# Editing a minibinder against a PIN domain protein

The target was a PIN domain-containing protein from Mucilaginibacter, and the binder was a 92-residue miniprotein.

Target sequence: MIFDTNILIYLSKYIINPQDIITTNSSISIVTKIEALGFGFKDPEEHSLLSAICNELKIISLSDHIAEETIRLRTKYKIKLPDAIIYATSVVEGLPLLTNNIADFKQLDGKVKLINPFST

Starting binder: QRLRFSNMSPAFRRKFRELERLLRRIESGRLGKAAEEGAMRELREGILELIRMVRQDEETIIYPRIIRRILRESSSLGALRAAFRFFAHVNQ

In silico complex, binder last:
């Protein structure tokens, strides 16, 4: 399962229990790690936790195949680059995408199972 | 499946409460420097002991790795507090 950036933030803020969603098969795009850790944090404890979460997940690099899929999505849909990369990663890996923002991804080509952790 | 504090052994629950009290003592600011350093080492070792007591299927459950990484990367009070709070959150 691939996590979006908001899911990582919710984990670091104790909004979601990691036991419910994090396994050895949990993955993120490298772009998600960059987005999550690339902000200036006021709380070093939150940053330390988020960094530890990101670095224990499987990190999926931006391969040529994912880049081609990202380009395809961006030629057909009005979608921001980070979101396009994350969705394309889910397409190429054949994995569901865990996100609380179903609406932003449901408008795409329907190739990815979208899971909202708050709706179940 | 989800583990809860109530499903843990009495020894686990006693150890958890002991560490909770230890953290509160450190945070009170009433310890001298040497006593604080000793208490922080005890808290670190106690958190690692609690993880060993859980005995999860570590092939599918990775939160112990996350806690171990926090503790490996820093010995600060902030890191100890983050590790303990995360462990507490996971097991509630």
């Amino acid at each position: 399962m691939i996590f979006d950036t908001n899911i990582l933030i919710y984990l670091s803020k104790y909004i979601i229990n990691p036991q419910d969603i994090i396994t050895t098969n949990s993955s993120i795009s490298i772009v998600t790690k960059i987005e999550a850790l690339g902000f200036g944090f006021k709380d070093p404890e939150e940053h330390s936790l988020l960094s530890a979460i990101c670095n224990e997940l499987k990190i999926i690099s931006l391969s040529d195949h994912i880049a081609e899929e990202t380009i395809r999505l961006r030629t057909k849909y009005k979608i921001k680059l980070p979101d396009a990369i994350i969705y394309a990663t889910s397409v190429v890996e054949g994995l569901p995408l865990l996100t609380n923002n179903i609406a932003d991804f449901k408008q795409l080509d329907g190739k990815v199972k979208l899971i909202n952790p708050f709706s179940t | 499946q989800r583990l809860r504090f109530s499903n843990m052994s009495p020894a686990f629950r006693r150890k958890f409460r002991e560490l909770e009290r230890l953290l509160r003592r450190i945070e009170s600011g009433r310890l001298g420097k040497a006593a604080e350093e000793g208490a922080m080492r005890e808290l670190r070792e106690g958190i690692l002991e609690l993880i060993r007591m859980v005995r999860q299927d570590e092939e599918t459950i990775i939160y112990p790795r996350i806690i171990r990484r926090i503790l490996r990367e820093s010995s600060s009070l902030g890191a100890l507090r983050a590790a303990f709070r995360f462990f507490a959150h996971v097991n509630q």

The site had two main parts. Along one target helix, L49, A52 and I53 formed a nonpolar patch between the acidic E45 and E56. Nearby, the target stretch from Y14 to T24 offered side chains to pack against and backbone groups for hydrogen bonds. The binder covered these with helices 3 and 4 and its N-terminal loop.

Nothing here was made or tested in a lab; all structures and binding effects are computed predictions. Each round began from the best design so far.

## Round 1: Y63I

Binder Y63, in helix 3, only grazed target Q19. Following Y63I, the complex was predicted to be more stable, and the edit was kept. Isoleucine packed against target P18, suggesting that a compact aliphatic group suited the proline ring better.

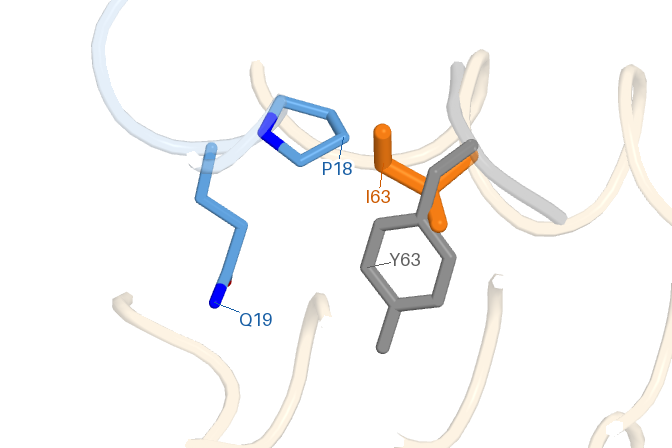
Y63I beside target P18 and Q19, with the old side chain gray, the new one orange and target residues blue. Only one of the repeated predictions is pictured each time, with dashes for its possible hydrogen bonds; the text goes by what most predictions agree on, which may be fewer bonds.

## Round 2: V90I

Binder V90, in helix 4, rested on target P18 and Q19 and made backbone hydrogen bonds to N17 and Q19. With V90I, the binder was expected to bind more weakly, so valine stayed. The bond to target N17 disappeared, and binder H89 lost target P18. The extra carbon probably crowded this corner.

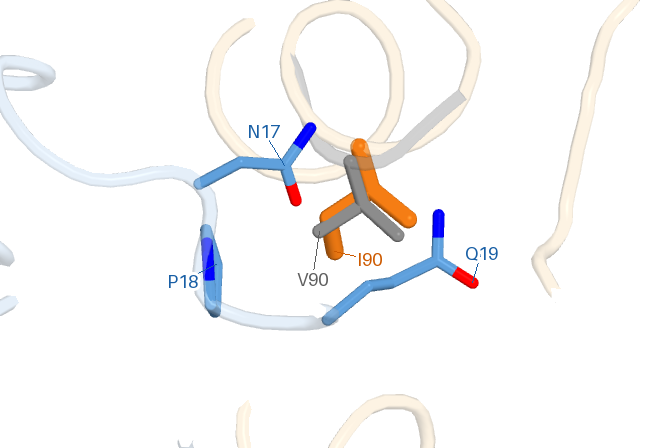
V90I with target N17, P18 and Q19.

## Round 3: I66K

Binder I66, in helix 3, lay against target A52, I53 and E56. I66K sharply reduced predicted binding and was discarded. The variant could not be placed reliably on the target, plausibly because burying a charge on this nonpolar patch is costly.

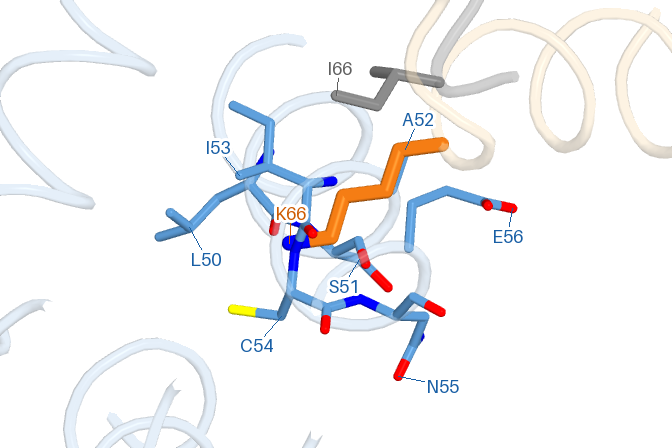
I66K overlaid on the earlier pose, near target A52, I53 and E56.

## Round 4: G78A+R85T

In binder helix 4, G78 brushed target E45 and R85 leaned on target Y14. For predicted binding, G78A+R85T was inconsequential, and neither edit was retained. Alanine reached target P44 and threonine held Y14. Other contacts formed too, but binder H89 lost those with target I16, N17 and P18, so gains and losses may have cancelled.

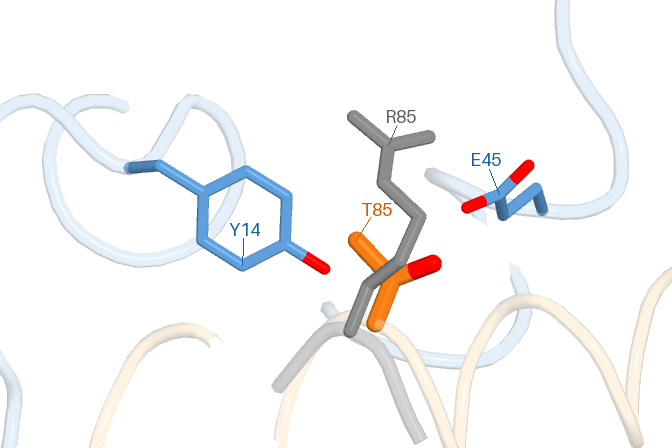
R85T with target Y14 and E45.

## Round 5: R81V

Binder R81, in helix 4, packed against target E45 and formed a salt bridge with it. With R81V, predicted affinity slipped, so arginine remained. Valine still touched the glutamate but could not pair with its charge, the likely cause of the loss.

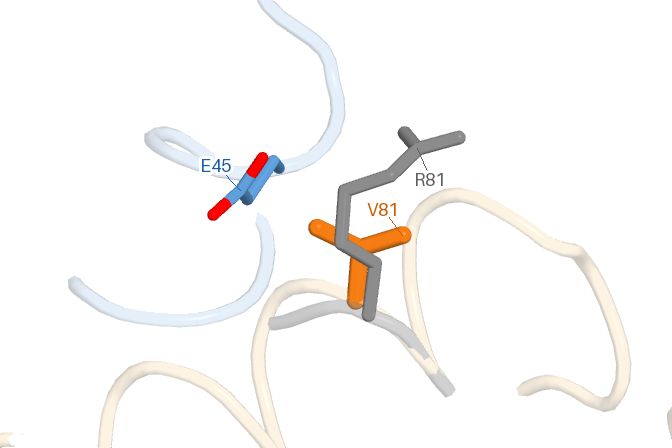
R81V beside target E45.

## Round 6: L3T

Binder L3, in the N-terminal loop, met target Q19 through packing and a backbone hydrogen bond. Following L3T, the modelled complex was about equally stable, and leucine stayed. Threonine kept the bond without the packing, while binder V90 lost its own bond to target Q19. Leucine's packing seemed dispensable.

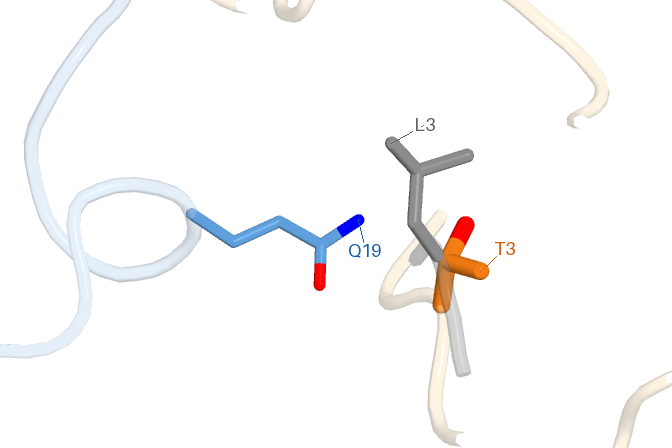
L3T beside target Q19.

## Round 7: R69D

Binder R69, in helix 3, lay across target A52, N55 and E56, forming a salt bridge with the last. After R69D, the binder was predicted to bind more weakly, and the edit was dropped. Aspartate lost target N55 and put a negative charge near E56, probably turning attraction into repulsion.

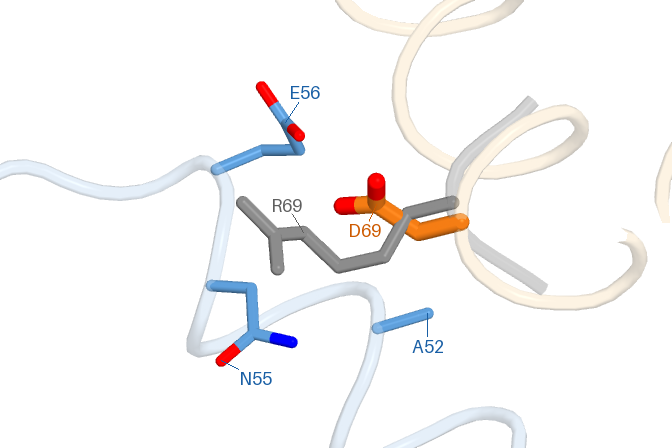
R69D with target A52, N55 and E56.

## Round 8: R85L

Binder R85, which rested on target Y14, was now changed alone. R85L did essentially nothing to computed binding and was not adopted. Leucine only skimmed target Y14 and E45, suggesting that close packing here contributed little.

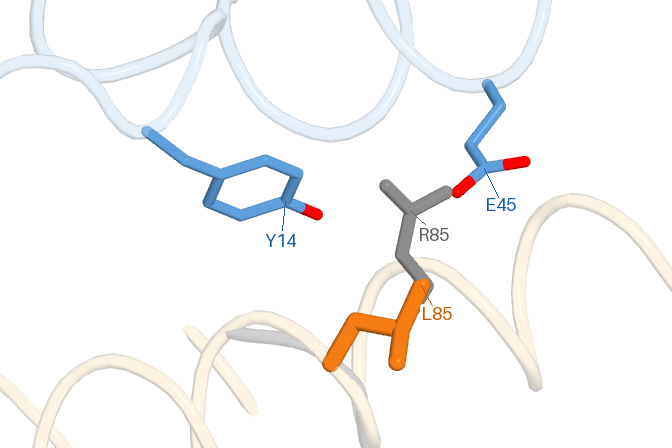
R85L with target Y14 and E45.

## Round 9: G78P

Binder G78 had only a glancing contact with target E45. For predicted binding, G78P was beneficial, and it was carried forward. Proline packed against target P44 and E45, while binder I70 gained target S48 and binder H89 added packing on target I16. The ring may have filled a gap and stiffened this early part of helix 4.

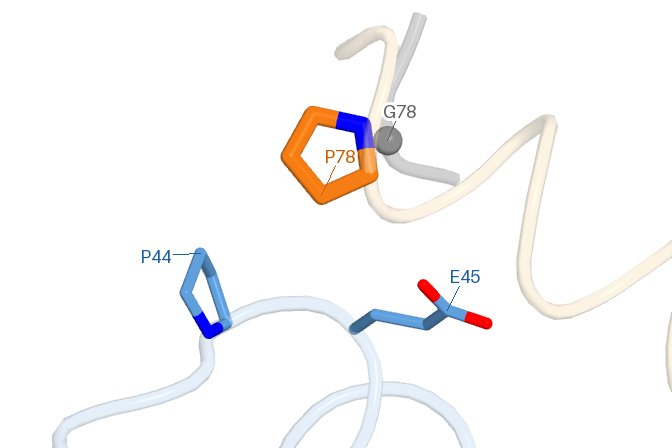
G78P with target P44 and E45.

## Round 10: E59F+R69K

Binder E59, in a loop, grazed target I22, while binder R69 paired with target E56. With E59F+R69K, modelled affinity fell, and both were set aside. Phenylalanine found target T23; lysine kept touching target A52 and E56 but lost N55 and the salt bridge. That loss could explain the result, though the edits were not separated.

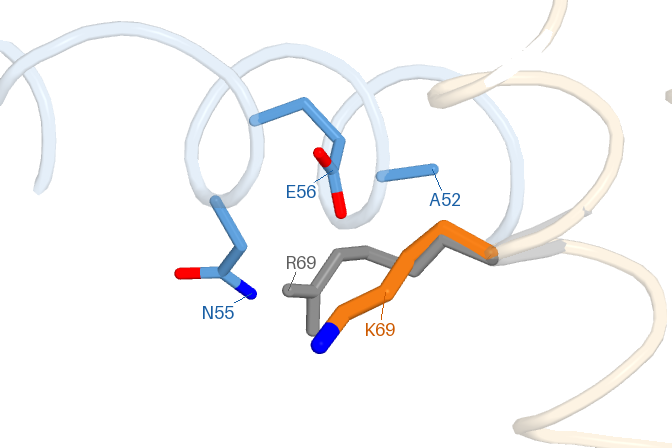
R69K with target A52, N55 and E56.

## Round 11: P64L+R85T

Binder P64, in helix 3, had no lasting target contact. Binder R85 touched target Y14 and by now formed a salt bridge with E45. Following P64L+R85T, the complex was predicted to be more stable, and both edits were kept.

Leucine stayed off the target and threonine retained only the packing on target Y14, so contacts do not explain the gain. Removing proline may have steadied helix 3, but neither edit was tried alone.

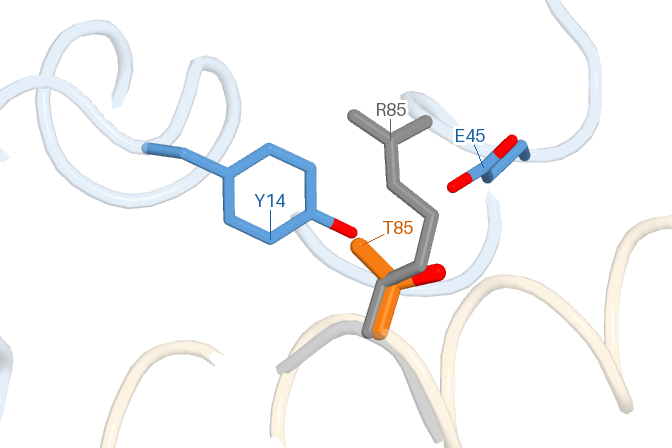
R85T beside target Y14 and E45.

## Round 12: R2L+E58D

In the binder's loops, R2 touched target Q19 and made a salt bridge with D20, while binder E58 brushed target T24. After R2L+E58D, the binder was expected to bind more weakly, and the pair was dropped. Leucine made no consistent contact, and aspartate only skimmed target T23 and T24. The missing salt bridge is a plausible, unisolated cause.

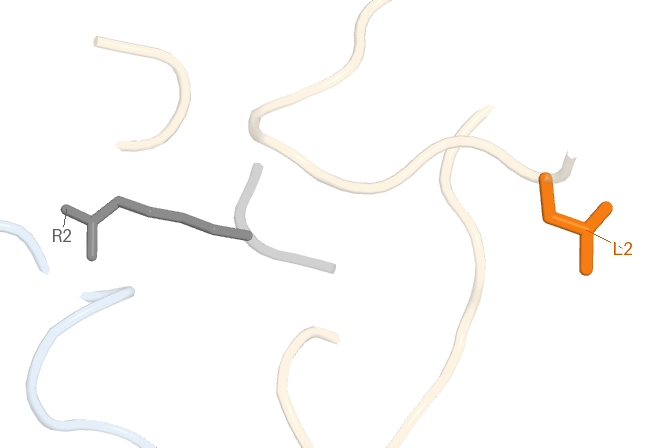
R2L, with the old binder overlaid on the new pose.

## Round 13: I62S+I66M

In helix 3, binder I62 packed against target I22 and T24, and binder I66 against target A52, I53 and E56. I62S+I66M greatly reduced predicted binding and was rejected. No dependable pose emerged. Serine removes nonpolar surface and methionine is longer and more flexible, so either could have undermined the fit.

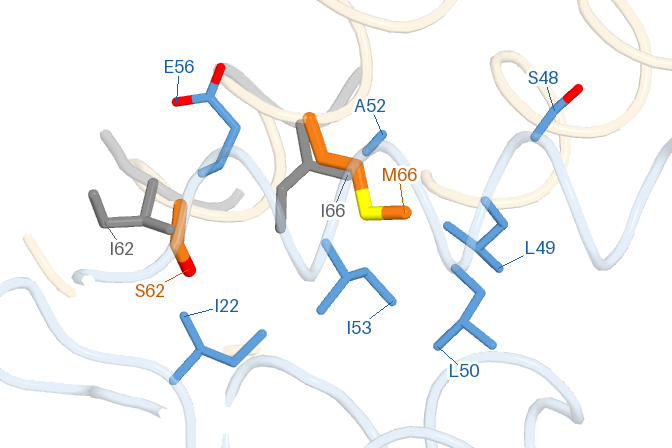
I62S+I66M overlaid on the earlier pose, near target I22, A52, I53 and E56.

## Round 14: A82Y

Binder A82, in helix 4, sat against target E45. For modelled binding, A82Y was very harmful, so alanine stayed. Tyrosine reached target S12, Y14 and L49 and hydrogen bonded to the target's L11 backbone. However, binder L3 lost target Q19 and binder I66 lost target A52, as though the bulky ring had wedged the partners apart.

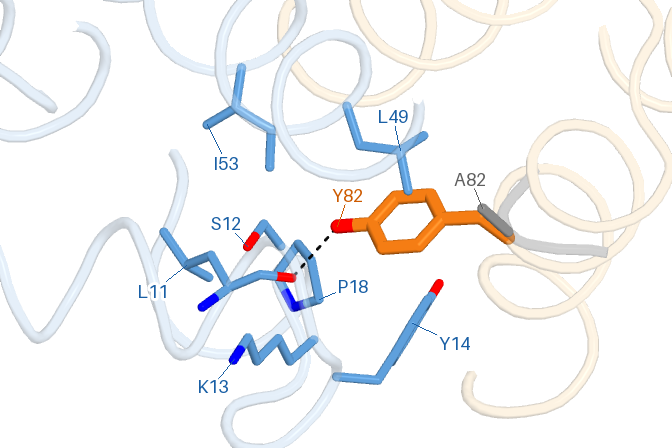
A82Y near target L11, S12, Y14 and L49, with the old binder overlaid on the new pose.

## Round 15: S6E+L64P

Neither binder S6, in a loop, nor binder L64 touched the target consistently. With S6E+L64P, predicted affinity slipped, and neither was kept. The new residues also stayed off the target, yet binder I62 lost target T24 and binder H89 lost target P18. This fits the idea that proline disturbs helix 3, although S6E may have contributed.

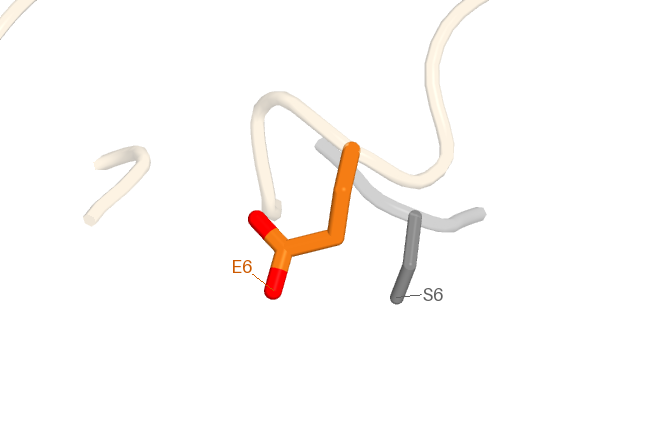
A close-up of S6E.

## Round 16: R2Y+R69K

Binder R2 and R69 formed salt bridges with target D20 and E56, respectively. Following R2Y+R69K, the computed complex was far less stable, so both arginines remained. Tyrosine had no steady contact, and lysine packed without a salt bridge. Binder R4 picked up target D20, apparently too little to compensate, and binder V90 lost its hydrogen bond to target Q19.

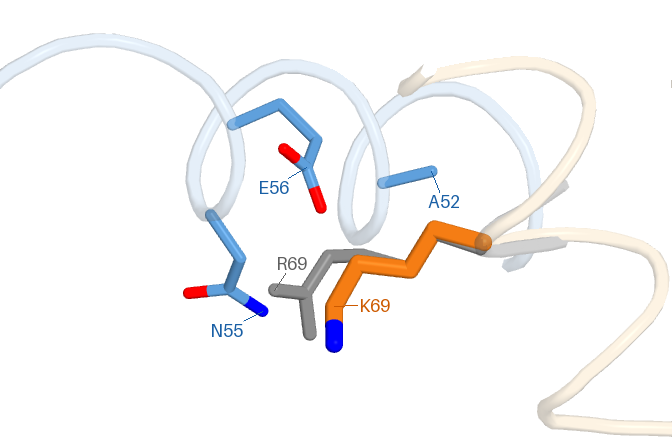
R69K beside target A52, N55 and E56.

## Round 17: R72Y

Binder R72, in helix 3, also formed a salt bridge with target E56. After R72Y, the binder was predicted to bind more weakly, and the edit was discarded. Tyrosine found no lasting contact, suggesting that this position needed arginine's charge and reach.

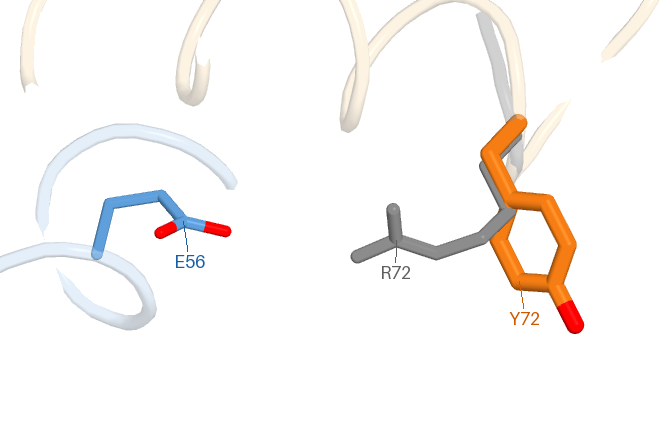
R72Y with target E56.

## Round 18: E73D+F86N

Binder E73, in helix 3, grazed target S51, while binder F86, in helix 4, nestled among target Y14, P18 and L49. E73D+F86N sharply reduced predicted binding and was dropped. The pose shifted, with aspartate hydrogen bonding to target S48 and asparagine to the target's Q19 backbone. Binder R2 lost its salt bridge and binder I62 lost target I22. Removing the aromatic anchor seems the likelier cause, though it was not tested alone.

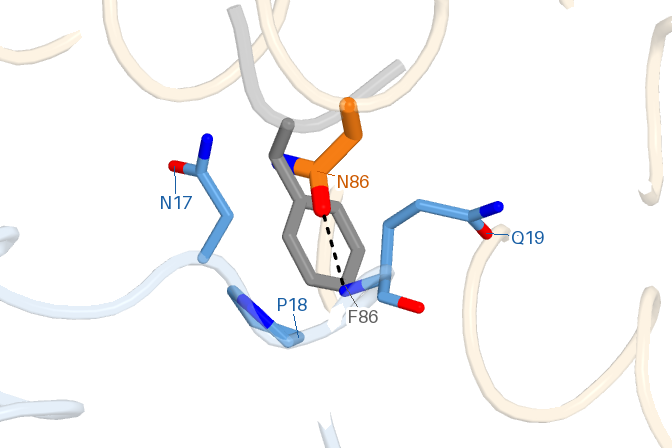
F86N near target N17, P18 and Q19, with the old binder overlaid on the new pose.

## Round 19: L3G

Binder L3 still held target Q19 by packing and a backbone hydrogen bond. For predicted binding, L3G was harmful, and leucine stayed. Glycine lost the bond and scarcely reached target Q19. Since threonine had preserved that bond and was tolerated, glycine probably left the loop too flexible.

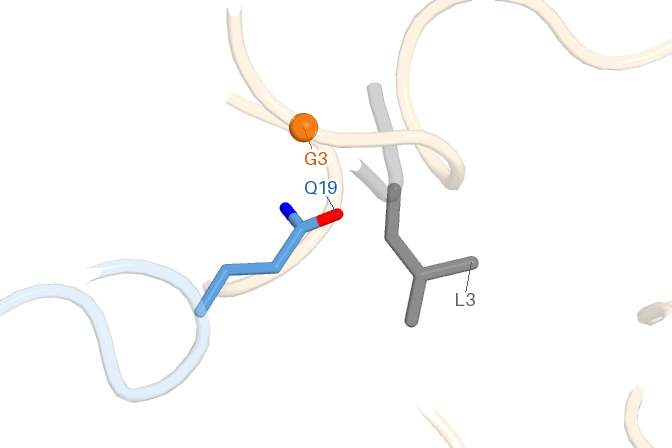
L3G near target Q19, with the old binder overlaid on the new pose.

## What this target wants

The best design overall carried Y63I+P64L+G78P+R85T. It was predicted to bind far better than the start, with a confidently modelled interface.

Final binder: QRLRFSNMSPAFRRKFRELERLLRRIESGRLGKAAEEGAMRELREGILELIRMVRQDEETIIILRIIRRILRESSSLPALRAAFTFFAHVNQ

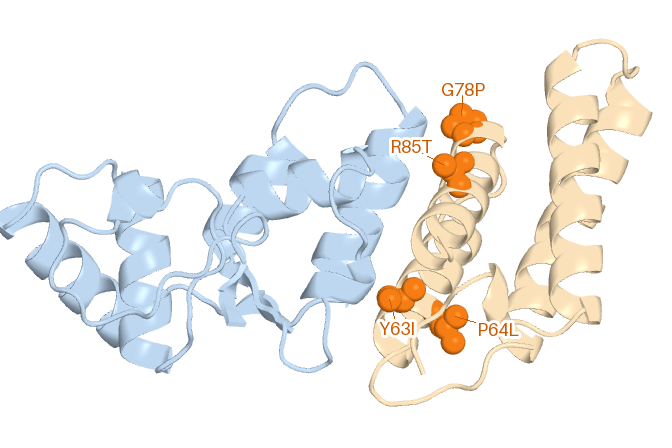
The final complex, with the target pale blue, the binder pale orange and side chains that differ from the start as orange spheres.

The predictions favored a closely fitted nonpolar center: binder I66 on target A52 and I53, binder I63 on target P18, and probably binder I62 and F86, which were changed only in paired edits. Around it, they favored binder arginines facing the target's acids, with R69 and R72 at target E56, R81 at target E45 and probably R2 at target D20.

They also favored proline at binder position 78, a small residue at 82, valine over isoleucine at 90, and possibly a helix-friendly residue at 64. Position 85 was tolerant. The changes they disfavored were charge in the nonpolar center, an acid facing target E56, extra bulk at tight contacts, and glycine at binder position 3.